Client: The target is human dynactin subunit 5: MELGELLYNKSEYIETASGNKVSRQSVLCGSQNIVLNGKTIVMNDCIIRGDLANVRVGRHCVVKSRSVIRPPFKKFSKGVAFFPLHIGDHVFIEEDCVVNAAQIGSYVHVGKNCVIGRRCVLKDCCKILDNTVLPPETVVPPFTVFSGCPGLFSGELPECTQELMIDVTKSYYQKFLPLTQV

The starting binder is: SMSEKEFLEVLAPFPGASLETINKLKRRYQALQEELAKSSDPEERADLKRRIRHLKMVIDFLEAARQ

The two are predicted to dock like this:
Amino acid sequence: MELGELLYNKSEYIETASGNKVSRQSVLCGSQNIVLNGKTIVMNDCIIRGDLANVRVGRHCVVKSRSVIRPPFKKFSKGVAFFPLHIGDHVFIEEDCVVNAAQIGSYVHVGKNCVIGRRCVLKDCCKILDNTVLPPETVVPPFTVFSGCPGLFSGELPECTQELMIDVTKSYYQKFLPLTQV
Amino acid sequence: SMSEKEFLEVLAPFPGASLETINKLKRRYQALQEELAKSSDPEERADLKRRIRHLKMVIDFLEAARQ
Repeated sequence: MELGELLYNKSEYIETASGNKVSRQSVLCGSQNIVLNGKTIVMNDCIIRGDLANVRVGRHCVVKSRSVIRPPFKKFSKGVAFFPLHIGDHVFIEEDCVVNAAQIGSYVHVGKNCVIGRRCVLKDCCKILDNTVLPPETVVPPFTVFSGCPGLFSGELPECTQELMIDVTKSYYQKFLPLTQV
Repeated sequence: SMSEKEFLEVLAPFPGASLETINKLKRRYQALQEELAKSSDPEERADLKRRIRHLKMVIDFLEAARQ
């Protein structure tokens, strides 16, 4: 399986000094609290809620269209506090996801239309299949596959998952090319 | 314990495997076979055999997907 070229309208994307490509149609609330560590793509109509708490996204990540990155809250006796949200390197998040996790590691693939519940922890090299709903505080161990509603363990990943995720995310970035317009 | 169907479903979203990545995996496969040939410890041998089998399945899937 081979990725074709992924053409985007240059005027519709912001390119940062570290090589991030962020759609102008995305909404980065509280942008001073959002860090993208480089070569990360944020596609159309994504929402990143840095206004709630700090959001950090690693290198070579892909956040596909209409996905929401929202720091989680936790109730305490005197109110509600929001926790920072951290995403590692080489993470691929498909379309229409809601990510309310506390932590996502590196080399993680989140399928389409997933809901990652409040304060979930996704360890390195895990995979969430399409249409999965992870309940709050779910911990997904490394090299595991979770699926369903509610999301439960449904398989294991091969030891080469890191290499595959690096290849996928680097290839996606390399093939994400601006259209030449007149 | 994973069926072939379940295995293919897990791998289906990895569509971008390059020839370079496949060749890296093949080199790792060969290296594990060499380690198995040198090993006399039963637990080490069982681990190596499992890893070799899984890696072979991944390589075969990725090669098939490129055709």

Consultant: All structures and outcomes here are computed rather than measured, with binding changes reflecting how a structure prediction model scores each variant's interface.

Client: What do the binder mutations L25V and E43K do?

Consultant: L25, in helix 2, rests against target C160, while E43, in helix 3, has no stable contact. The mutant is far superior by the score and becomes the parent sequence. V25 still meets C160, and binder R50 gains a salt bridge to target E156. The smaller valine may let the helices settle better, though the two mutations' effects cannot be separated.

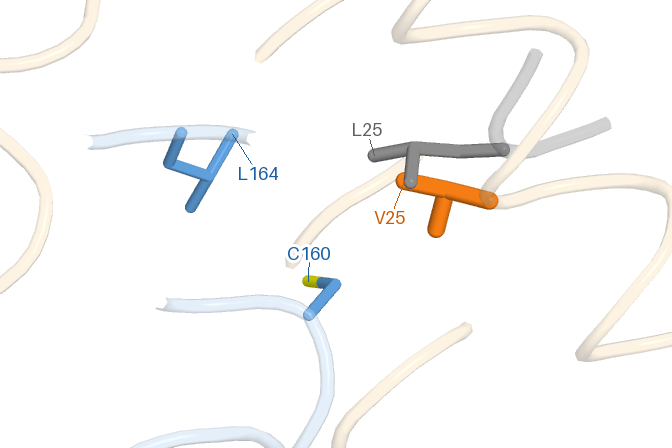
L25V beside target C160 and L164, with the old side chain gray, the new one orange and target residues blue. Each close-up shows one of several predicted models, with close polar atoms joined by dashes; the discussion ignores those that don't recur across predictions.

Client: What about S18R with R51H?

Consultant: Loop residue S18 hydrogen-bonds to target D167, and R51, in helix 3, forms a salt bridge with target E159. The predicted effect is strongly negative, so neither is kept. No reliable binding pose emerges. Arginine may be too bulky for serine's place, and the shorter, mostly neutral histidine probably cannot sustain the bridge.

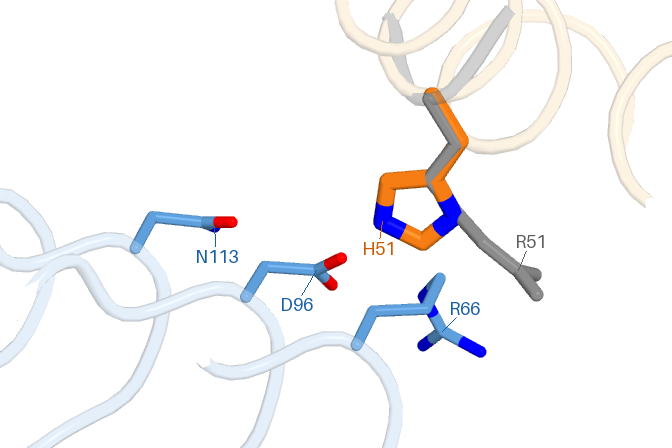
R51H, with the old binder overlaid on the new pose, near target R66, D96 and N113.

Client: And V10L with H54Q?

Consultant: V10, in helix 1, lies against target K127 and V145, and H54, in helix 3, grazes target E156. The score is essentially unchanged, and the parent sequence stays. L10 contacts target L129 and V145, while Q54 only brushes E156 and P158, suggesting an exchange of comparable contacts.

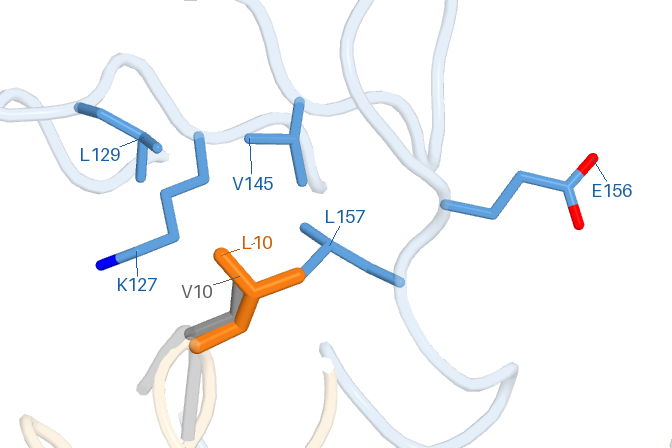
V10L among target K127, L129, V145, E156 and L157.

Client: How do A17R and T21R fare?

Consultant: Loop residue A17 lightly touches target L164 and D167. T21, in helix 2, sits against target E163 and hydrogen-bonds to D167. By the score this mutant is far inferior, and it is dropped. Its placement on the target is uncertain. Although arginine complements an acidic surface in charge, this spot may have room only for short side chains.

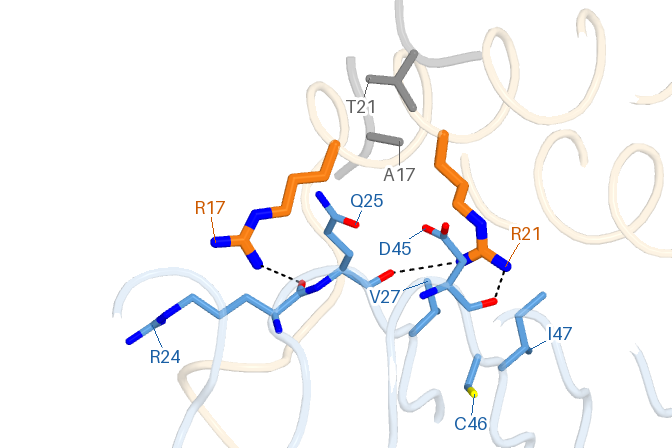
T21R and A17R, with the old binder overlaid on the new pose, near target R24, Q25 and D45.

Client: What happens with L32H and R50S?

Consultant: L32, in helix 2, just reaches target E159, and R50, in helix 3, pairs with target E156. The predicted effect is negative, so the parent sequence stands. H32 gains a hydrogen bond to E159, but S50 has no lasting contact, and binder F14 shifts from target L164 and M165 toward F92 and H109. Losing the salt bridge may outweigh the new bond.

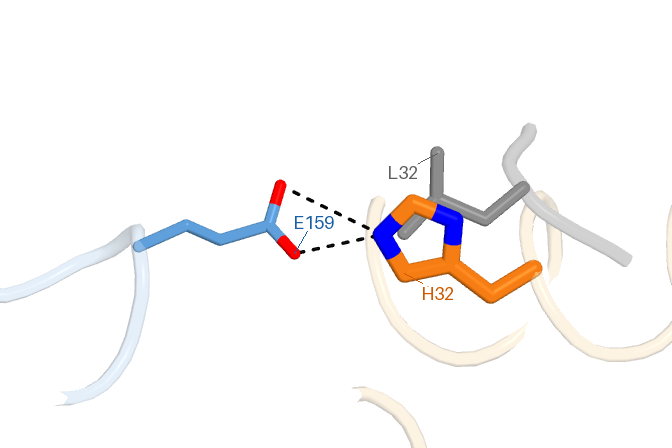
L32H beside target E159.

Client: And D47N alone?

Consultant: D47, in helix 3, has no regular partner on the target. The predicted effect is neutral, and the mutation is not retained. N47 has no partner either, so this charge probably matters little to the interface.

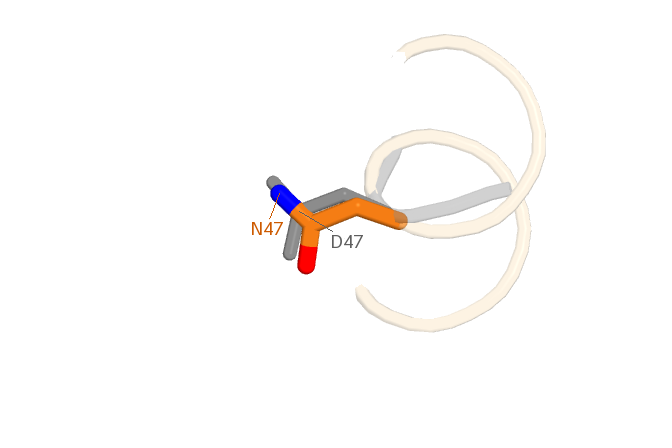
D47N, with no target residue close enough to draw.

Client: What do V10I and R51Y give?

Consultant: Binder V10 touches target K127 and V145, and binder R51 bridges to target E159. The mutant is far inferior by the score and is set aside. The prediction yields no dependable complex. Tyrosine cannot supply arginine's charge, and both mutants replacing R51 fare badly. That suggests the bridge matters, although each carries a second mutation.

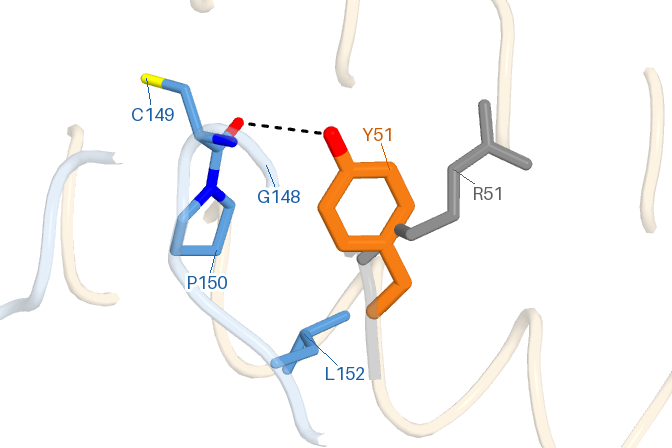
R51Y, with the old binder overlaid on the new pose, near target G148, C149, P150 and L152.

Client: What about R28N?

Consultant: In the parent sequence, R28 extends from helix 2 to lie along target E159 and form a salt bridge with it. The predicted effect is large and negative, so R28 stays. The mutant has no trustworthy pose, and here a single mutation is responsible. Asparagine probably lacks both the reach and the charge to engage this acidic patch.

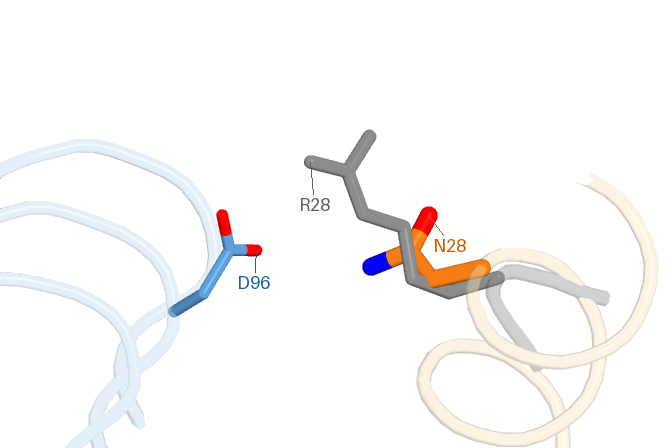
R28N, with the old binder overlaid on the new pose, near target D96.

Client: How does V10L do alongside A64K?

Consultant: V10 contacts target K127 and V145, while A64, in helix 3, has no consistent contact. This mutant is inferior by the score and is not carried forward. L10 adds target L129, K64 finds no partner, and binder F14 loses target L164. Since V10L is neutral alongside H54Q, A64K may be the cause, but the contacts do not clearly explain how.

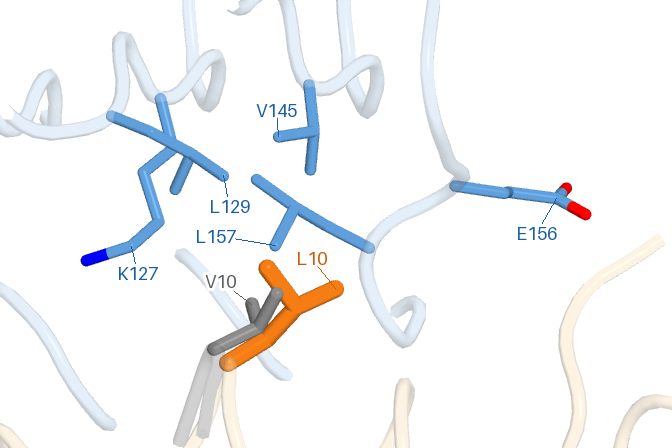
V10L with target K127, L129, V145, E156 and L157.

Client: And F7N with A12I?

Consultant: Both sit in helix 1, where F7 leans on target P158 and A12 skims target M1. The predicted effect is sharply negative, leaving the parent sequence as it is. The binder can no longer be placed with confidence. Aromatic rings pack well against proline, so losing F7 is a plausible cause, though the bulkier I12 may contribute.

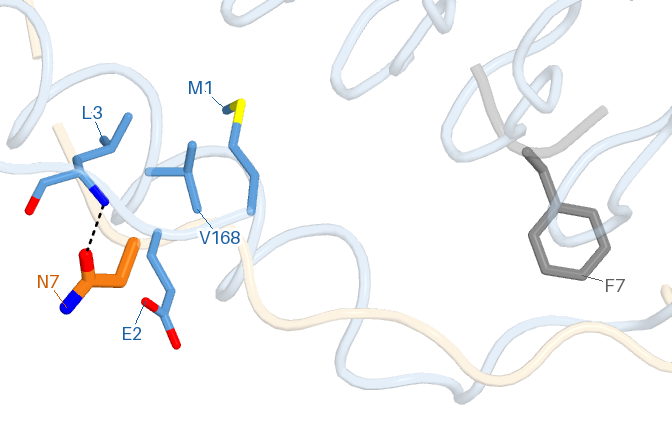
F7N, with the old binder overlaid on the new pose, near target M1, E2, L3 and V168.

Client: What does L32R do?

Consultant: Binder L32 makes only glancing contact with target E159. The mutant is superior by the score and becomes the parent sequence. R32 lies against E159 and forms a salt bridge, while binder K24 and R28 gain contact with target E163. A long, positive side chain appears to suit this acidic surface better than leucine.

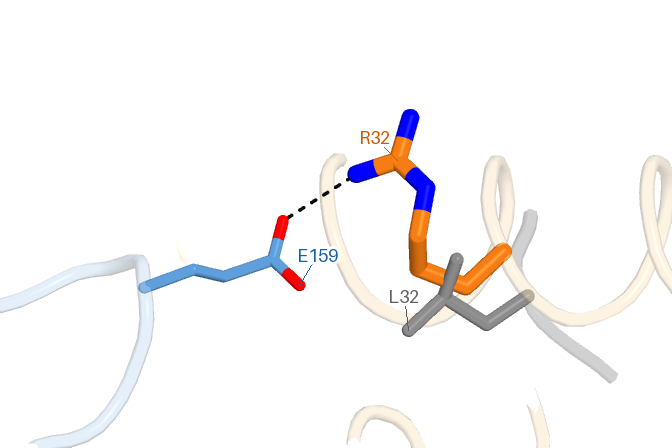
L32R beside target E159.

Client: What about V10L paired with G16N?

Consultant: V10 now touches only target K127, and loop residue G16 has no stable contact. The predicted effect is positive, and both mutations join the parent sequence. L10 adds target V145, while N16 brushes target D167 and K175. The earlier V10L mutants bring no gain, which hints at N16, but the parent sequence also differs, so the credit is uncertain.

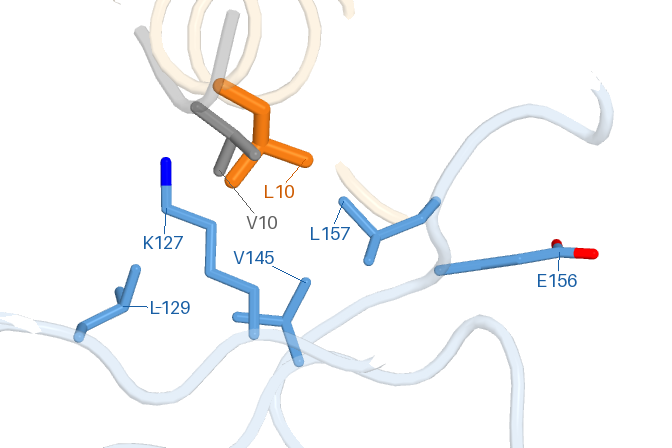
V10L near target K127, L129, V145, E156 and L157.

Client: And E4D with P15R?

Consultant: Neither E4, in helix 1, nor P15, in the following loop, holds a contact with the target. By the score the mutant is superior, so both are carried forward. D4 still has no partner, but R15 rests against target L3, perhaps through its hydrocarbon stem. That contact, or a loop freed of proline's constraint, may explain the gain, though E4D cannot be excluded.

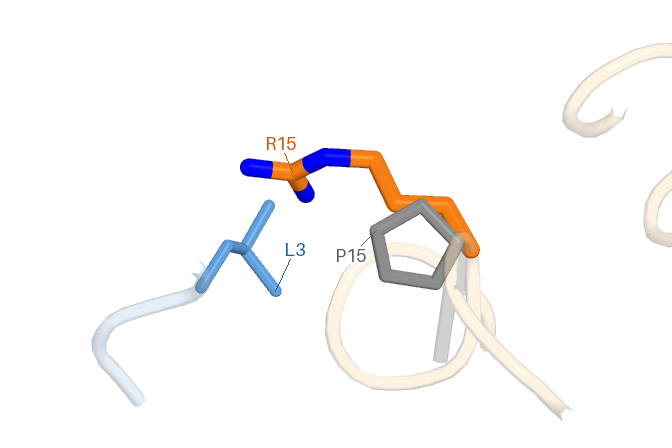
P15R beside target L3.

Client: How do F7W and L62A compare?

Consultant: F7 sits on target P158, and L62, in helix 3, grazes target L164. The mutant is about level by the score, and the parent sequence is retained. W7 keeps the P158 contact, while A62 has none. Either aromatic ring seems to serve, and L62 probably contributes little.

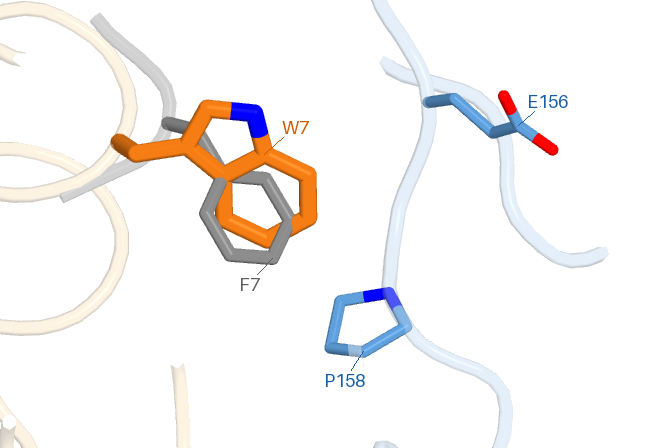
F7W beside target E156 and P158.

Client: Which design is best overall?

Consultant: The one carrying E4D, V10L, P15R, G16N, L25V, L32R and E43K. It is far superior to the start by the score, and its interface is confidently predicted.

Its sequence is: SMSDKEFLELLAPFRNASLETINKVKRRYQARQEELAKSSDPKERADLKRRIRHLKMVIDFLEAARQ

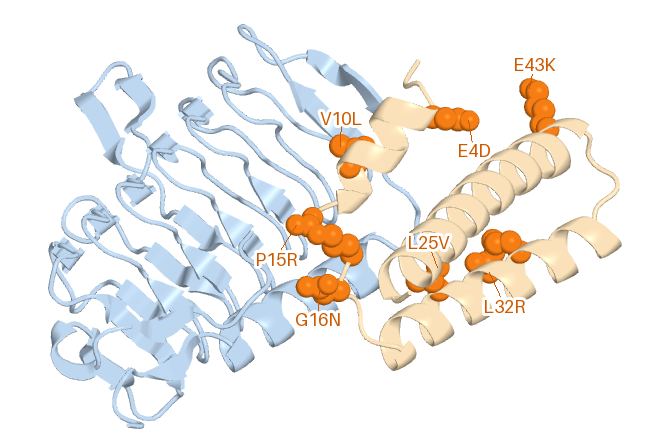
The whole final complex, with the target pale blue, the binder pale orange and side chains that differ from the start as orange spheres.

Client: What does this target want from a binder?

Consultant: The predictions favor long, positive side chains facing its acidic stretch: binder R28, R32 and R51 at target E159, R28 also at E163, and R50 at E156. Single mutations support R28 and R32 most directly.

They also favor hydrophobic packing beside those charges. Binder V25, L55 and V58 cover target C160, an aromatic ring at binder position 7 meets target P158, and binder F14 lies against target L164, M165 and V168. The binder's small, polar S18 and T21 hydrogen-bond to target D167, while its R15 and N16 reach target L3.

The predictions argue against removing the salt-bridging arginines, crowding target D167 with bulky residues, or making binder position 7 small and polar, although most of that evidence comes from paired mutations.